Nanobody variants against archaeal translation initiation factor 1A

The nanobody covers a surface of archaeal translation initiation factor 1A made up of an exposed strand, the loops at either end of it, and a neighboring helical segment. The strand mixes charged and nonpolar side chains, and the helical part presents a tryptophan, a methionine and lysines. All the structures and binding effects described here are computed, and none has been measured.

Target sequence: MADDFEEDFKDDFEPEDEKPKLQEGEEVIRVRMPKGKEVLGIVEQLLGLRKMYVRCLDGKTRLCRVPGRLRRSMWVRQGDVVIIEPWEYEEDRGDIIFDYRKSQVDWLRRKGMLKDLEEF

Starting nanobody: ELQLVESGGGLVQAGGSLTVSCAASGRTSLIYLMGWSRQAPGKERELVAGIKRDGTITYADTVKGRFTISRDNAKNTLYLQMNSLKPEDTAMYYCAAVLGEGGWIVAEYWGQGTQVTVSG

Modelled complex:
Amino acid sequence: MADDFEEDFKDDFEPEDEKPKLQEGEEVIRVRMPKGKEVLGIVEQLLGLRKMYVRCLDGKTRLCRVPGRLRRSMWVRQGDVVIIEPWEYEEDRGDIIFDYRKSQVDWLRRKGMLKDLEEF
Amino acid sequence: ELQLVESGGGLVQAGGSLTVSCAASGRTSLIYLMGWSRQAPGKERELVAGIKRDGTITYADTVKGRFTISRDNAKNTLYLQMNSLKPEDTAMYYCAAVLGEGGWIVAEYWGQGTQVTVSG
């Protein structure tokens, strides 16, 4: 996992102003992206007990779980797009840390971020 | 605010080549992903190519092998080199930039587009 999203945005503030006039094509969106070692994946097979196989963007299929801290707030279904945090010393396993909504998946697809996962 | 200005469109013969460019100005340090999409009359806008801050590149299958996306970070300019052009590549080509902050996508900006017409 080589995504380096560490660069914080120092000179990004523009106190006021200025929206330029109504700019065509501008959209306000909110989509979480993987950071650090996190990776996108698609849930291929539910195994019960909050475990499942997830085919990940980095080419690995991982045995993943919904961690206990999220079990009451996260209900993962087959076919969902998720963010996986691989385990430190067992990188063929991971935790599911985010489960995308359909509109967020549609946005990711339109931007080509799911291209390598969309076969099958 | 972020502004995107495309240029370099025009008329070109089938089999020829053309480069379009997109100059970004404003809050360019927040750019997470830049890319090109195109829209032909009567068709939906489709992703052509994208490049993430980390250098990861994605191409639509219809242009893979013929088009090359690149960027010049010093000039905040995105390029699309289009080779072996076909009449089917005729479209308005739009530059887009996706802004990210704190691990989240927060906005998307579009340019006004540059027309590419492939005759023959």

Residues are numbered sequentially along each chain, not by an antibody scheme. In the starting model, the binder's CDR3 runs along the target from E26 to M33, while CDR1, CDR2 and the framework meet target K111, M113 and K115. Each round alters the baseline, meaning the best design so far, and is judged against it.

Round 1 makes the CDR1 change R27Q, which is predicted to impair binding. Binder R27 has no steady contact with the target, and the glutamine variant cannot be placed with confidence, so the contacts do not explain the loss. The starting design remains the baseline.

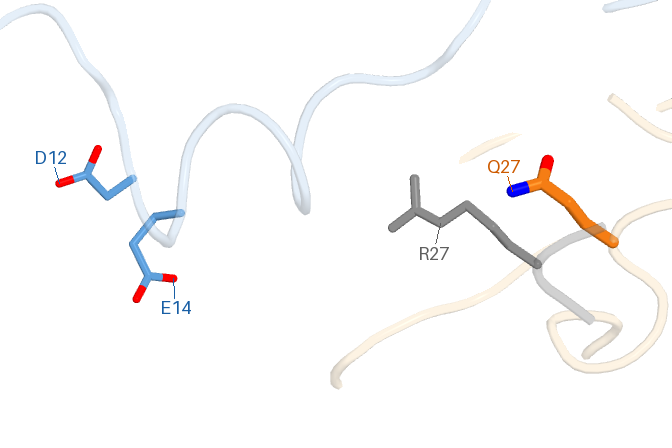
Binder R27Q near target D12 and E14, with the old side chain gray, the new one orange and target residues blue. Here and below, any dashes link polar atoms that lie close in one sampled model; only those that persist from model to model count as bonds in the text.

Round 2 tries V98W/I105F in CDR3 and comes out behind in the prediction. Binder V98 rests against target W107, while binder I105 fits among target I29, V31, M33 and W107 and pairs its backbone with that of V31. The variant has no reliable pose. Two larger rings may crowd this nonpolar patch, though neither change is tested alone. Both are dropped.

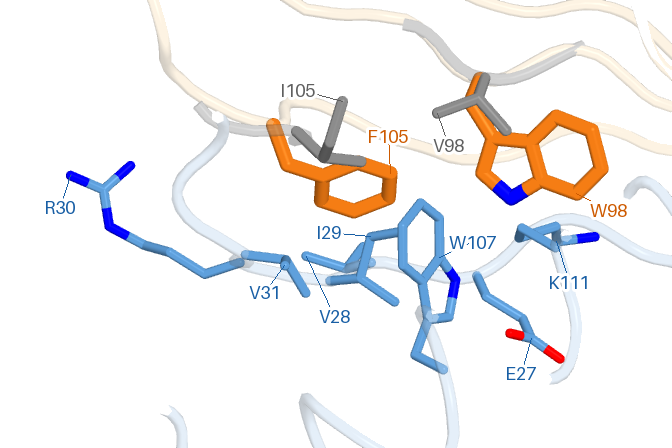
V98W/I105F laid onto the baseline pose, beside target E27 through V31, W107 and K111.

In round 3, L33E/V106G gives a predicted loss. Binder L33 in CDR1 lies against target K111, and binder V106 in CDR3 only grazes target V28, I29 and R30. A glutamate could in principle pair with the lysine, but no confident complex emerges to show it. Lost nonpolar surface or a more flexible CDR3 could be responsible, and the baseline stands.

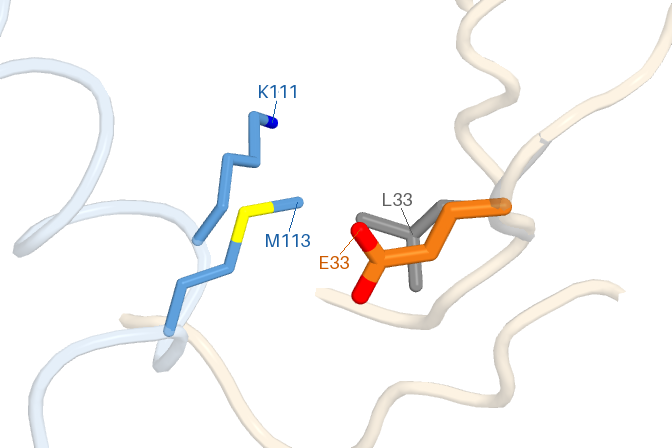
L33E superimposed on the baseline pose, with target K111 and M113.

Round 4 brings K52N/Y59E to CDR2, and predicted binding stays about the same. Neither lysine nor asparagine at binder position 52 holds a steady contact. Binder Y59 has a backbone hydrogen bond to target K115, whereas E59 only brushes that residue. An acid near this lysine brings no evident benefit in this pair, which is not kept.

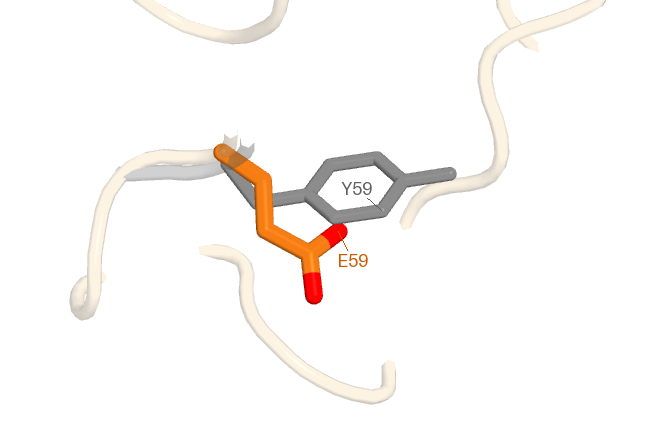
Y59E with the old binder laid onto the new pose, where no target residue is near enough to be drawn.

Round 5 tests L33W, and the calculation favors it. Where the leucine touches only target K111, the tryptophan lies against both K111 and M113. Its broad ring probably covers more of the nonpolar surface formed by the methionine and the hydrocarbon stem of the lysine. L33W enters the baseline.

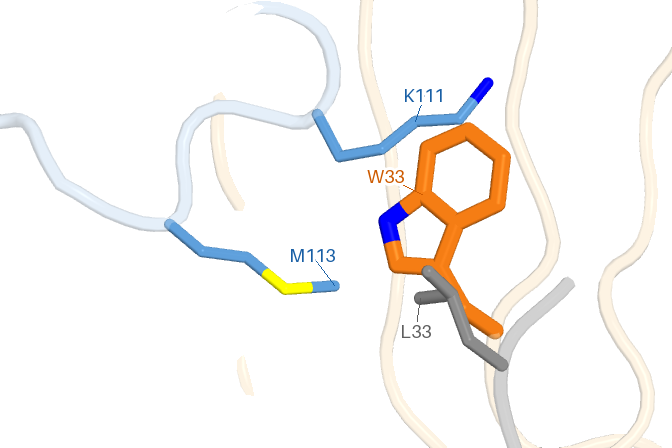
L33W beside target K111 and M113.

With I105Q, round 6 produces a large predicted loss. The isoleucine bridges target I29, V31 and M33 on one side and the helical W107 on the other, and with glutamine the binder finds no dependable placement. The likely cause is a polar amide set among nonpolar side chains that offer it few hydrogen-bond partners. Binder I105 stays.

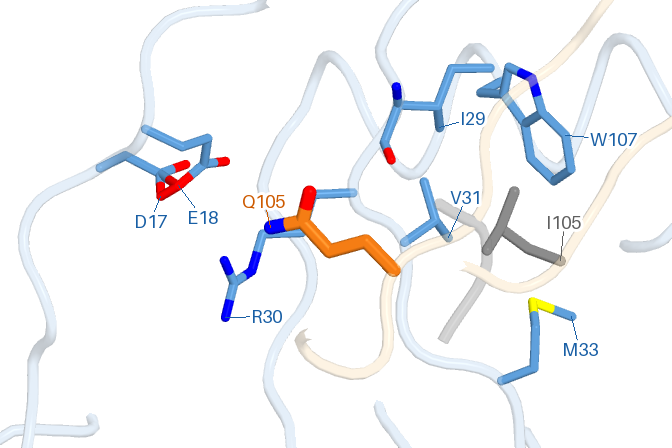
I105Q laid onto the baseline pose, among target residues including I29, V31, M33 and W107.

Round 7 introduces Y109V in CDR3 and is predicted to impair binding. The tyrosine both leans on target E26 and hydrogen-bonds to it, while the valine makes no lasting contact. Valine is short and lacks a polar group, so it appears unable to fill either role. The tyrosine is retained.

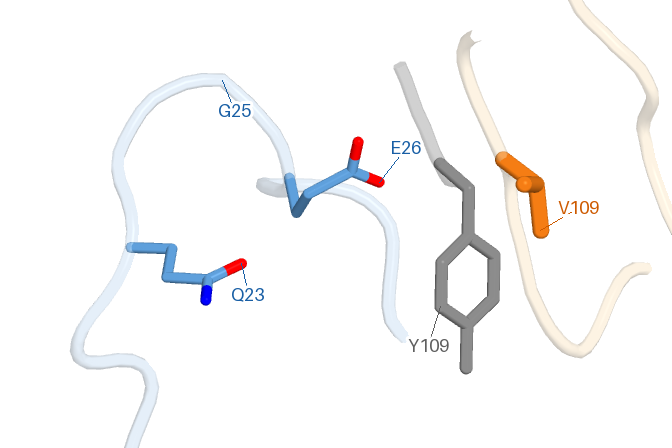
Y109V near target Q23, G25 and E26.

V98Q/W104Q, in round 8, comes out far behind in the prediction. In the baseline, binder V98 meets target W107, and binder W104 spreads over target R30, V31, R32 and F98. The variant's position on the target is uncertain. Losing the broad tryptophan contact is a plausible cause, but its share cannot be separated from that of the glutamine at position 98. Neither change is kept.

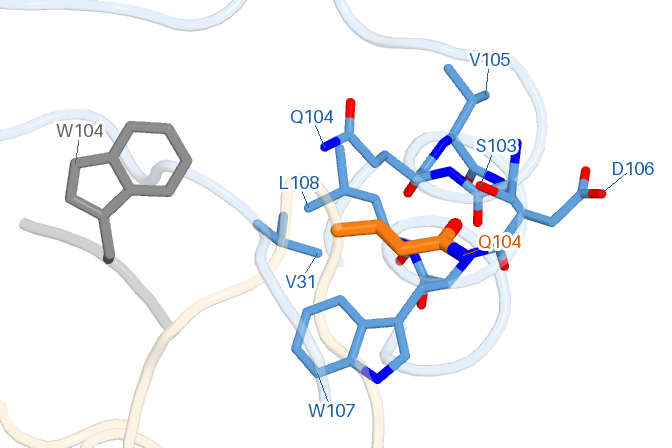
W104Q overlaid on the baseline pose, with target V31 and S103 through L108.

Round 9 makes the CDR2 change T58N, which the calculation disfavors. Threonine and asparagine both make only glancing contact with target G112, so the contacts leave this result unexplained. The baseline keeps T58.

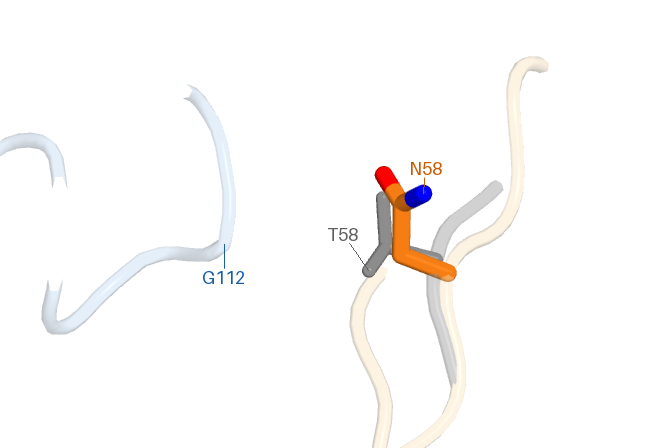
T58N next to target G112.

Round 10 combines Y32F/Y109N, for a large predicted loss. Binder Y32 in CDR1 sits against target M33, binder Y109 engages target E26, and the variant yields no trustworthy pose. The result agrees with the cost of replacing Y109 in round 7, although this pair does not isolate either change. Both are set aside.

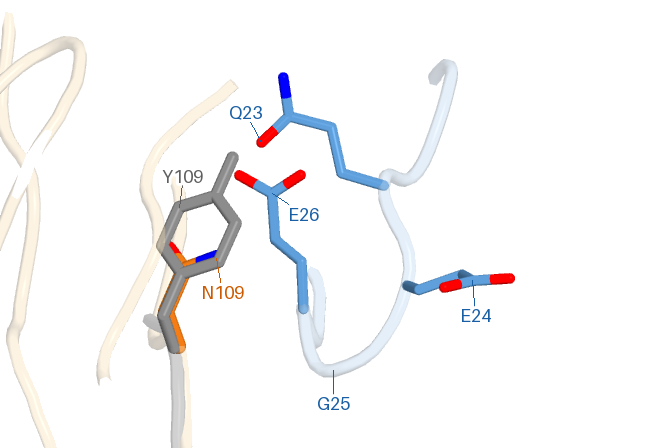
Y109N beside target Q23 through E26.

In round 11, Y32F/K52Q comes out about level in the prediction. Binder F32 keeps the contact with target M33, and binder Q52 just reaches target M113, where the lysine has no steady partner. The hydroxyl of Y32 therefore seems dispensable, which points toward Y109N as the likelier cause in round 10. The baseline is unchanged.

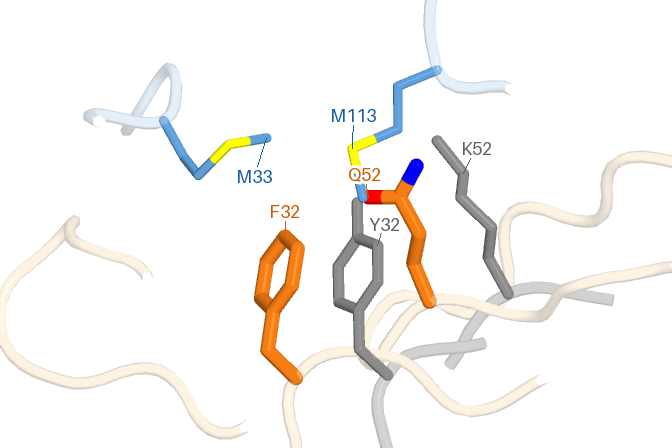
Y32F/K52Q with target M33 and M113.

Round 12 tries Y32Q, and the result is a predicted loss. The glutamine gives up the contact with target M33 that both tyrosine and phenylalanine make. Together these variants suggest that the ring is what matters here, in keeping with the common pairing of aromatic side chains with methionine. Binder Y32 remains.

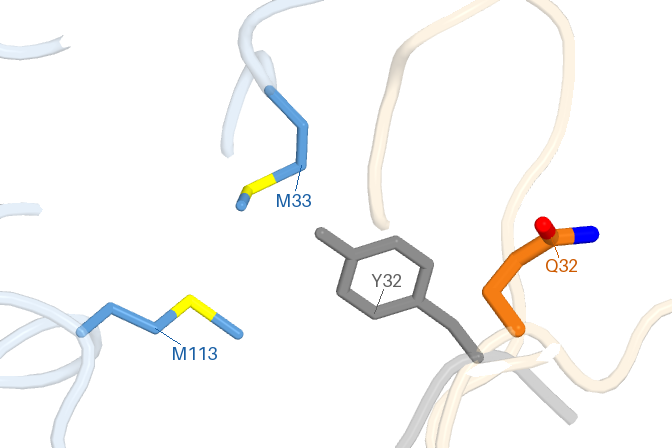
Y32Q near target M33 and M113.

The CDR3 change E108D, in round 13, is strongly disfavored by the calculation. Binder E108 forms a salt bridge with target K111 and a hydrogen bond with target W107, and its backbone pairs with that of target E27 despite their like charges. The aspartate variant cannot be positioned reliably. Aspartate keeps the charge but is one methylene shorter, so reach appears to matter. The glutamate stays.

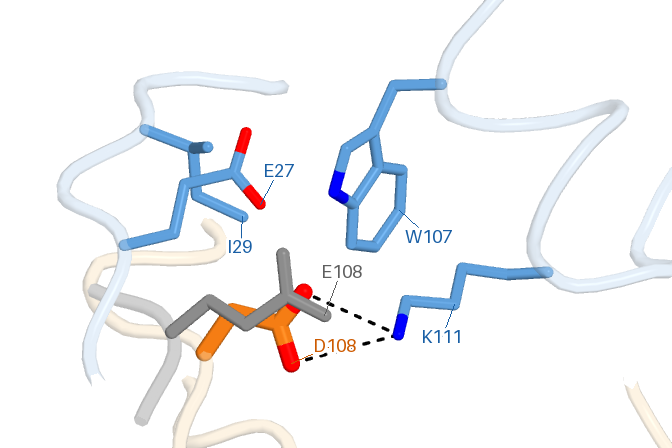
E108D among target E27, I29, W107 and K111.

Round 14 applies G100L/G102N to CDR3 and is predicted to improve binding greatly. Binder G100 has no steady contact, whereas L100 settles against target M33. Binder G102 skims target K35, and N102 has no regular partner. The added nonpolar contact is the visible explanation, but replacing two glycines may also stiffen the loop, so the credit belongs to the pair. Both join W33 in the baseline.

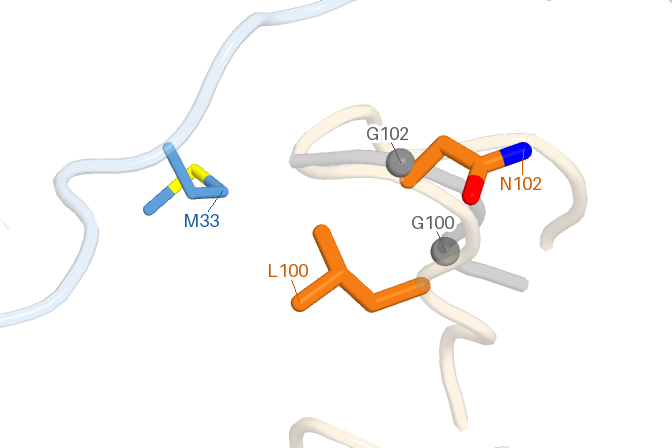
G100L/G102N with target M33.

In round 15, W33D/W104M falls far behind in the prediction. Binder W33 covers target K111 and M113, and binder W104 covers target R30, V31, R32 and F98. With both rings gone, no convincing complex is modelled. Lost packing on both the helix and the strand is a reasonable inference, with the split between them unknown. Both tryptophans are retained.

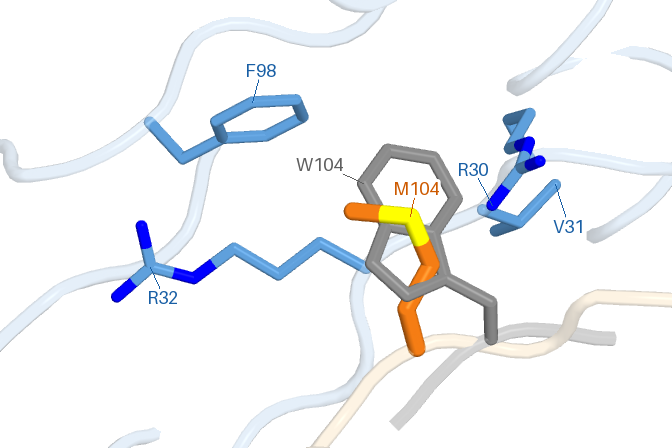
W104M beside target R30, V31, R32 and F98.

Round 16 makes V98A/A107R, for a predicted gain. Binder A98 still touches target W107, as the valine does. Binder A107 has no steady contact, but R107 lies along target E26 and V28 and forms a salt bridge with E26, although it also nears the like charge of target R30. Relative to the baseline model, binder E108 regains its backbone bond with target E27, along with the closeness of those two acids, and binder Y109 regains its hydrogen bond to target E26. A long basic side chain plausibly suits this acidic end of the strand, though the smaller residue at position 98 may contribute too. Both changes are carried forward.

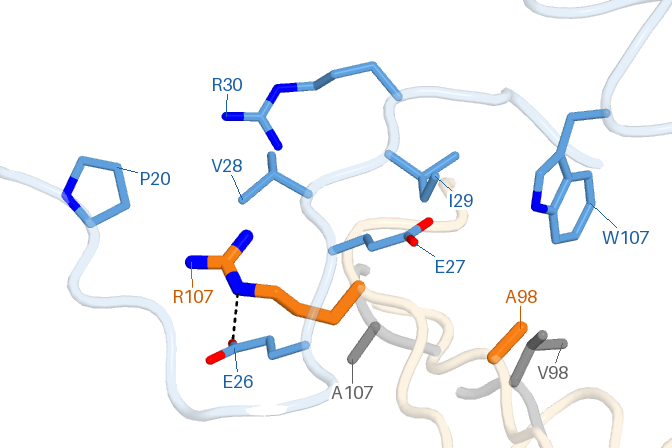
V98A/A107R with target P20, E26 through R30, and W107.

E108W, in round 17, is predicted to impair binding severely. In this baseline the glutamate rests against target I29 in addition to its bonds with target E27, W107 and K111. The tryptophan variant has no well-defined pose. Its ring cannot make the salt bridge and may be too bulky for the space between strand and helix, and the change is dropped.

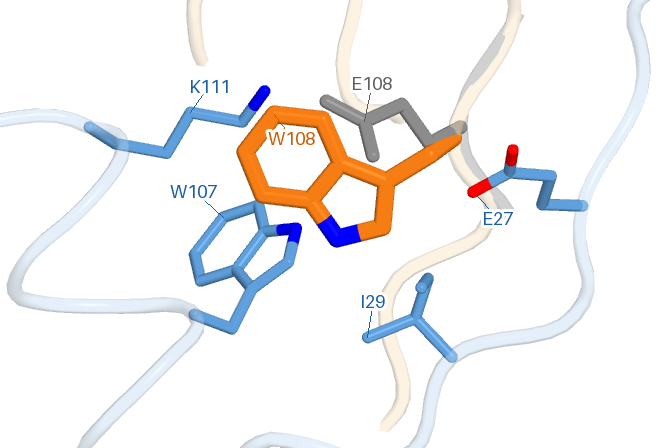
E108W laid onto the baseline pose, with target E27, I29, W107 and K111.

Round 18 tests V106T, with no appreciable change in predicted binding. Both residues make the same backbone-to-backbone hydrogen bond with target I29. A contact made through the main chain would be expected to tolerate a side chain of similar shape. The baseline keeps V106.

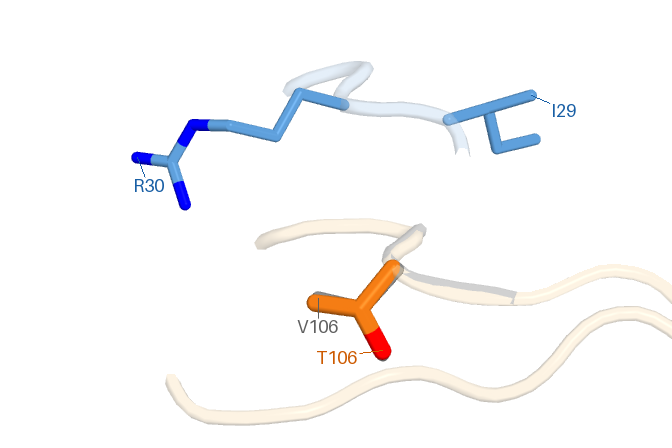
V106T alongside target I29 and R30.

Round 19 pairs K52R/E108I, which the calculation strongly disfavors. Binder position 52 trades a faint contact with target M113 for one with target L57. Binder I108 keeps the backbone bond to target E27 and lies against E27, I29 and W107, but loses the hydrogen bond to W107 and the salt bridge with K111. Elsewhere, binder T58 gains contacts with target G112 and K115, and binder W110 with target G25, while binder R107 leaves target V28 and binder Y109 loses its hydrogen bond to target E26. The pair does not isolate E108I, but rounds 13 and 17 support the inference that the glutamate's polar bonds are hard to replace. Neither change is kept.

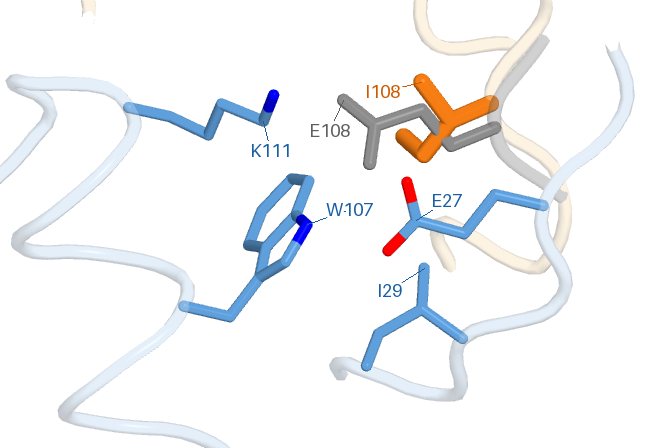
E108I among target E27, I29, W107 and K111.

The best design overall is the baseline from round 16. It carries L33W/V98A/G100L/G102N/A107R, comes out far ahead of the start in the prediction, and has a confidently modelled interface.

Final nanobody: ELQLVESGGGLVQAGGSLTVSCAASGRTSLIYWMGWSRQAPGKERELVAGIKRDGTITYADTVKGRFTISRDNAKNTLYLQMNSLKPEDTAMYYCAAALLENGWIVREYWGQGTQVTVSG

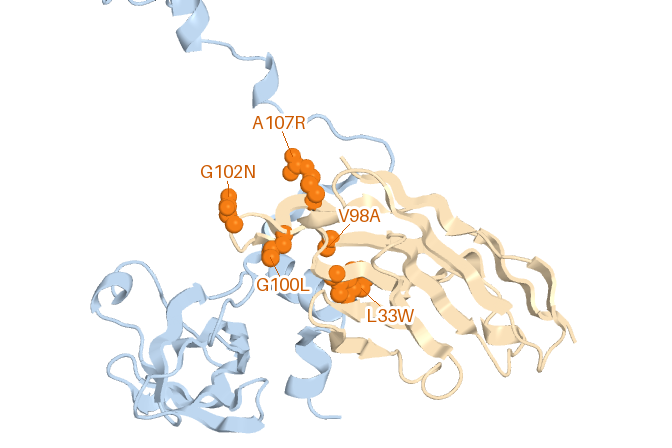
The whole final complex, with the target pale blue, the binder pale orange and the side chains that differ from the start as orange spheres.

The predictions favor a binder whose CDR3 pairs its backbone with target E27, I29, V31 and M33 while its side chains fill the surface between strand and helix. Binder I105 suits the nonpolar patch at the center, and binder E108 appears to supply both the charge and the length to reach target W107 and K111. Binder Y109 is preferred against target E26. A large aromatic at binder position 104 also looks important, although it is only replaced together with other changes.

Around that core, the calculation favors tryptophan at binder position 33 over target K111 and M113, and an aromatic ring at position 32 against target M33. It favors L100 with N102, which adds cover on target M33, and A98 with R107, which puts a positive charge by target E26, each supported only as a pair. Binder positions 52 and 59 show some tolerance, and position 106 accepts threonine. The predictions argue against glutamine at binder positions 32 or 105, enlarging 98 and 105 together, shrinking Y109, and shortening or neutralizing E108. They also prefer keeping binder R27 and T58, for reasons the contacts do not reveal.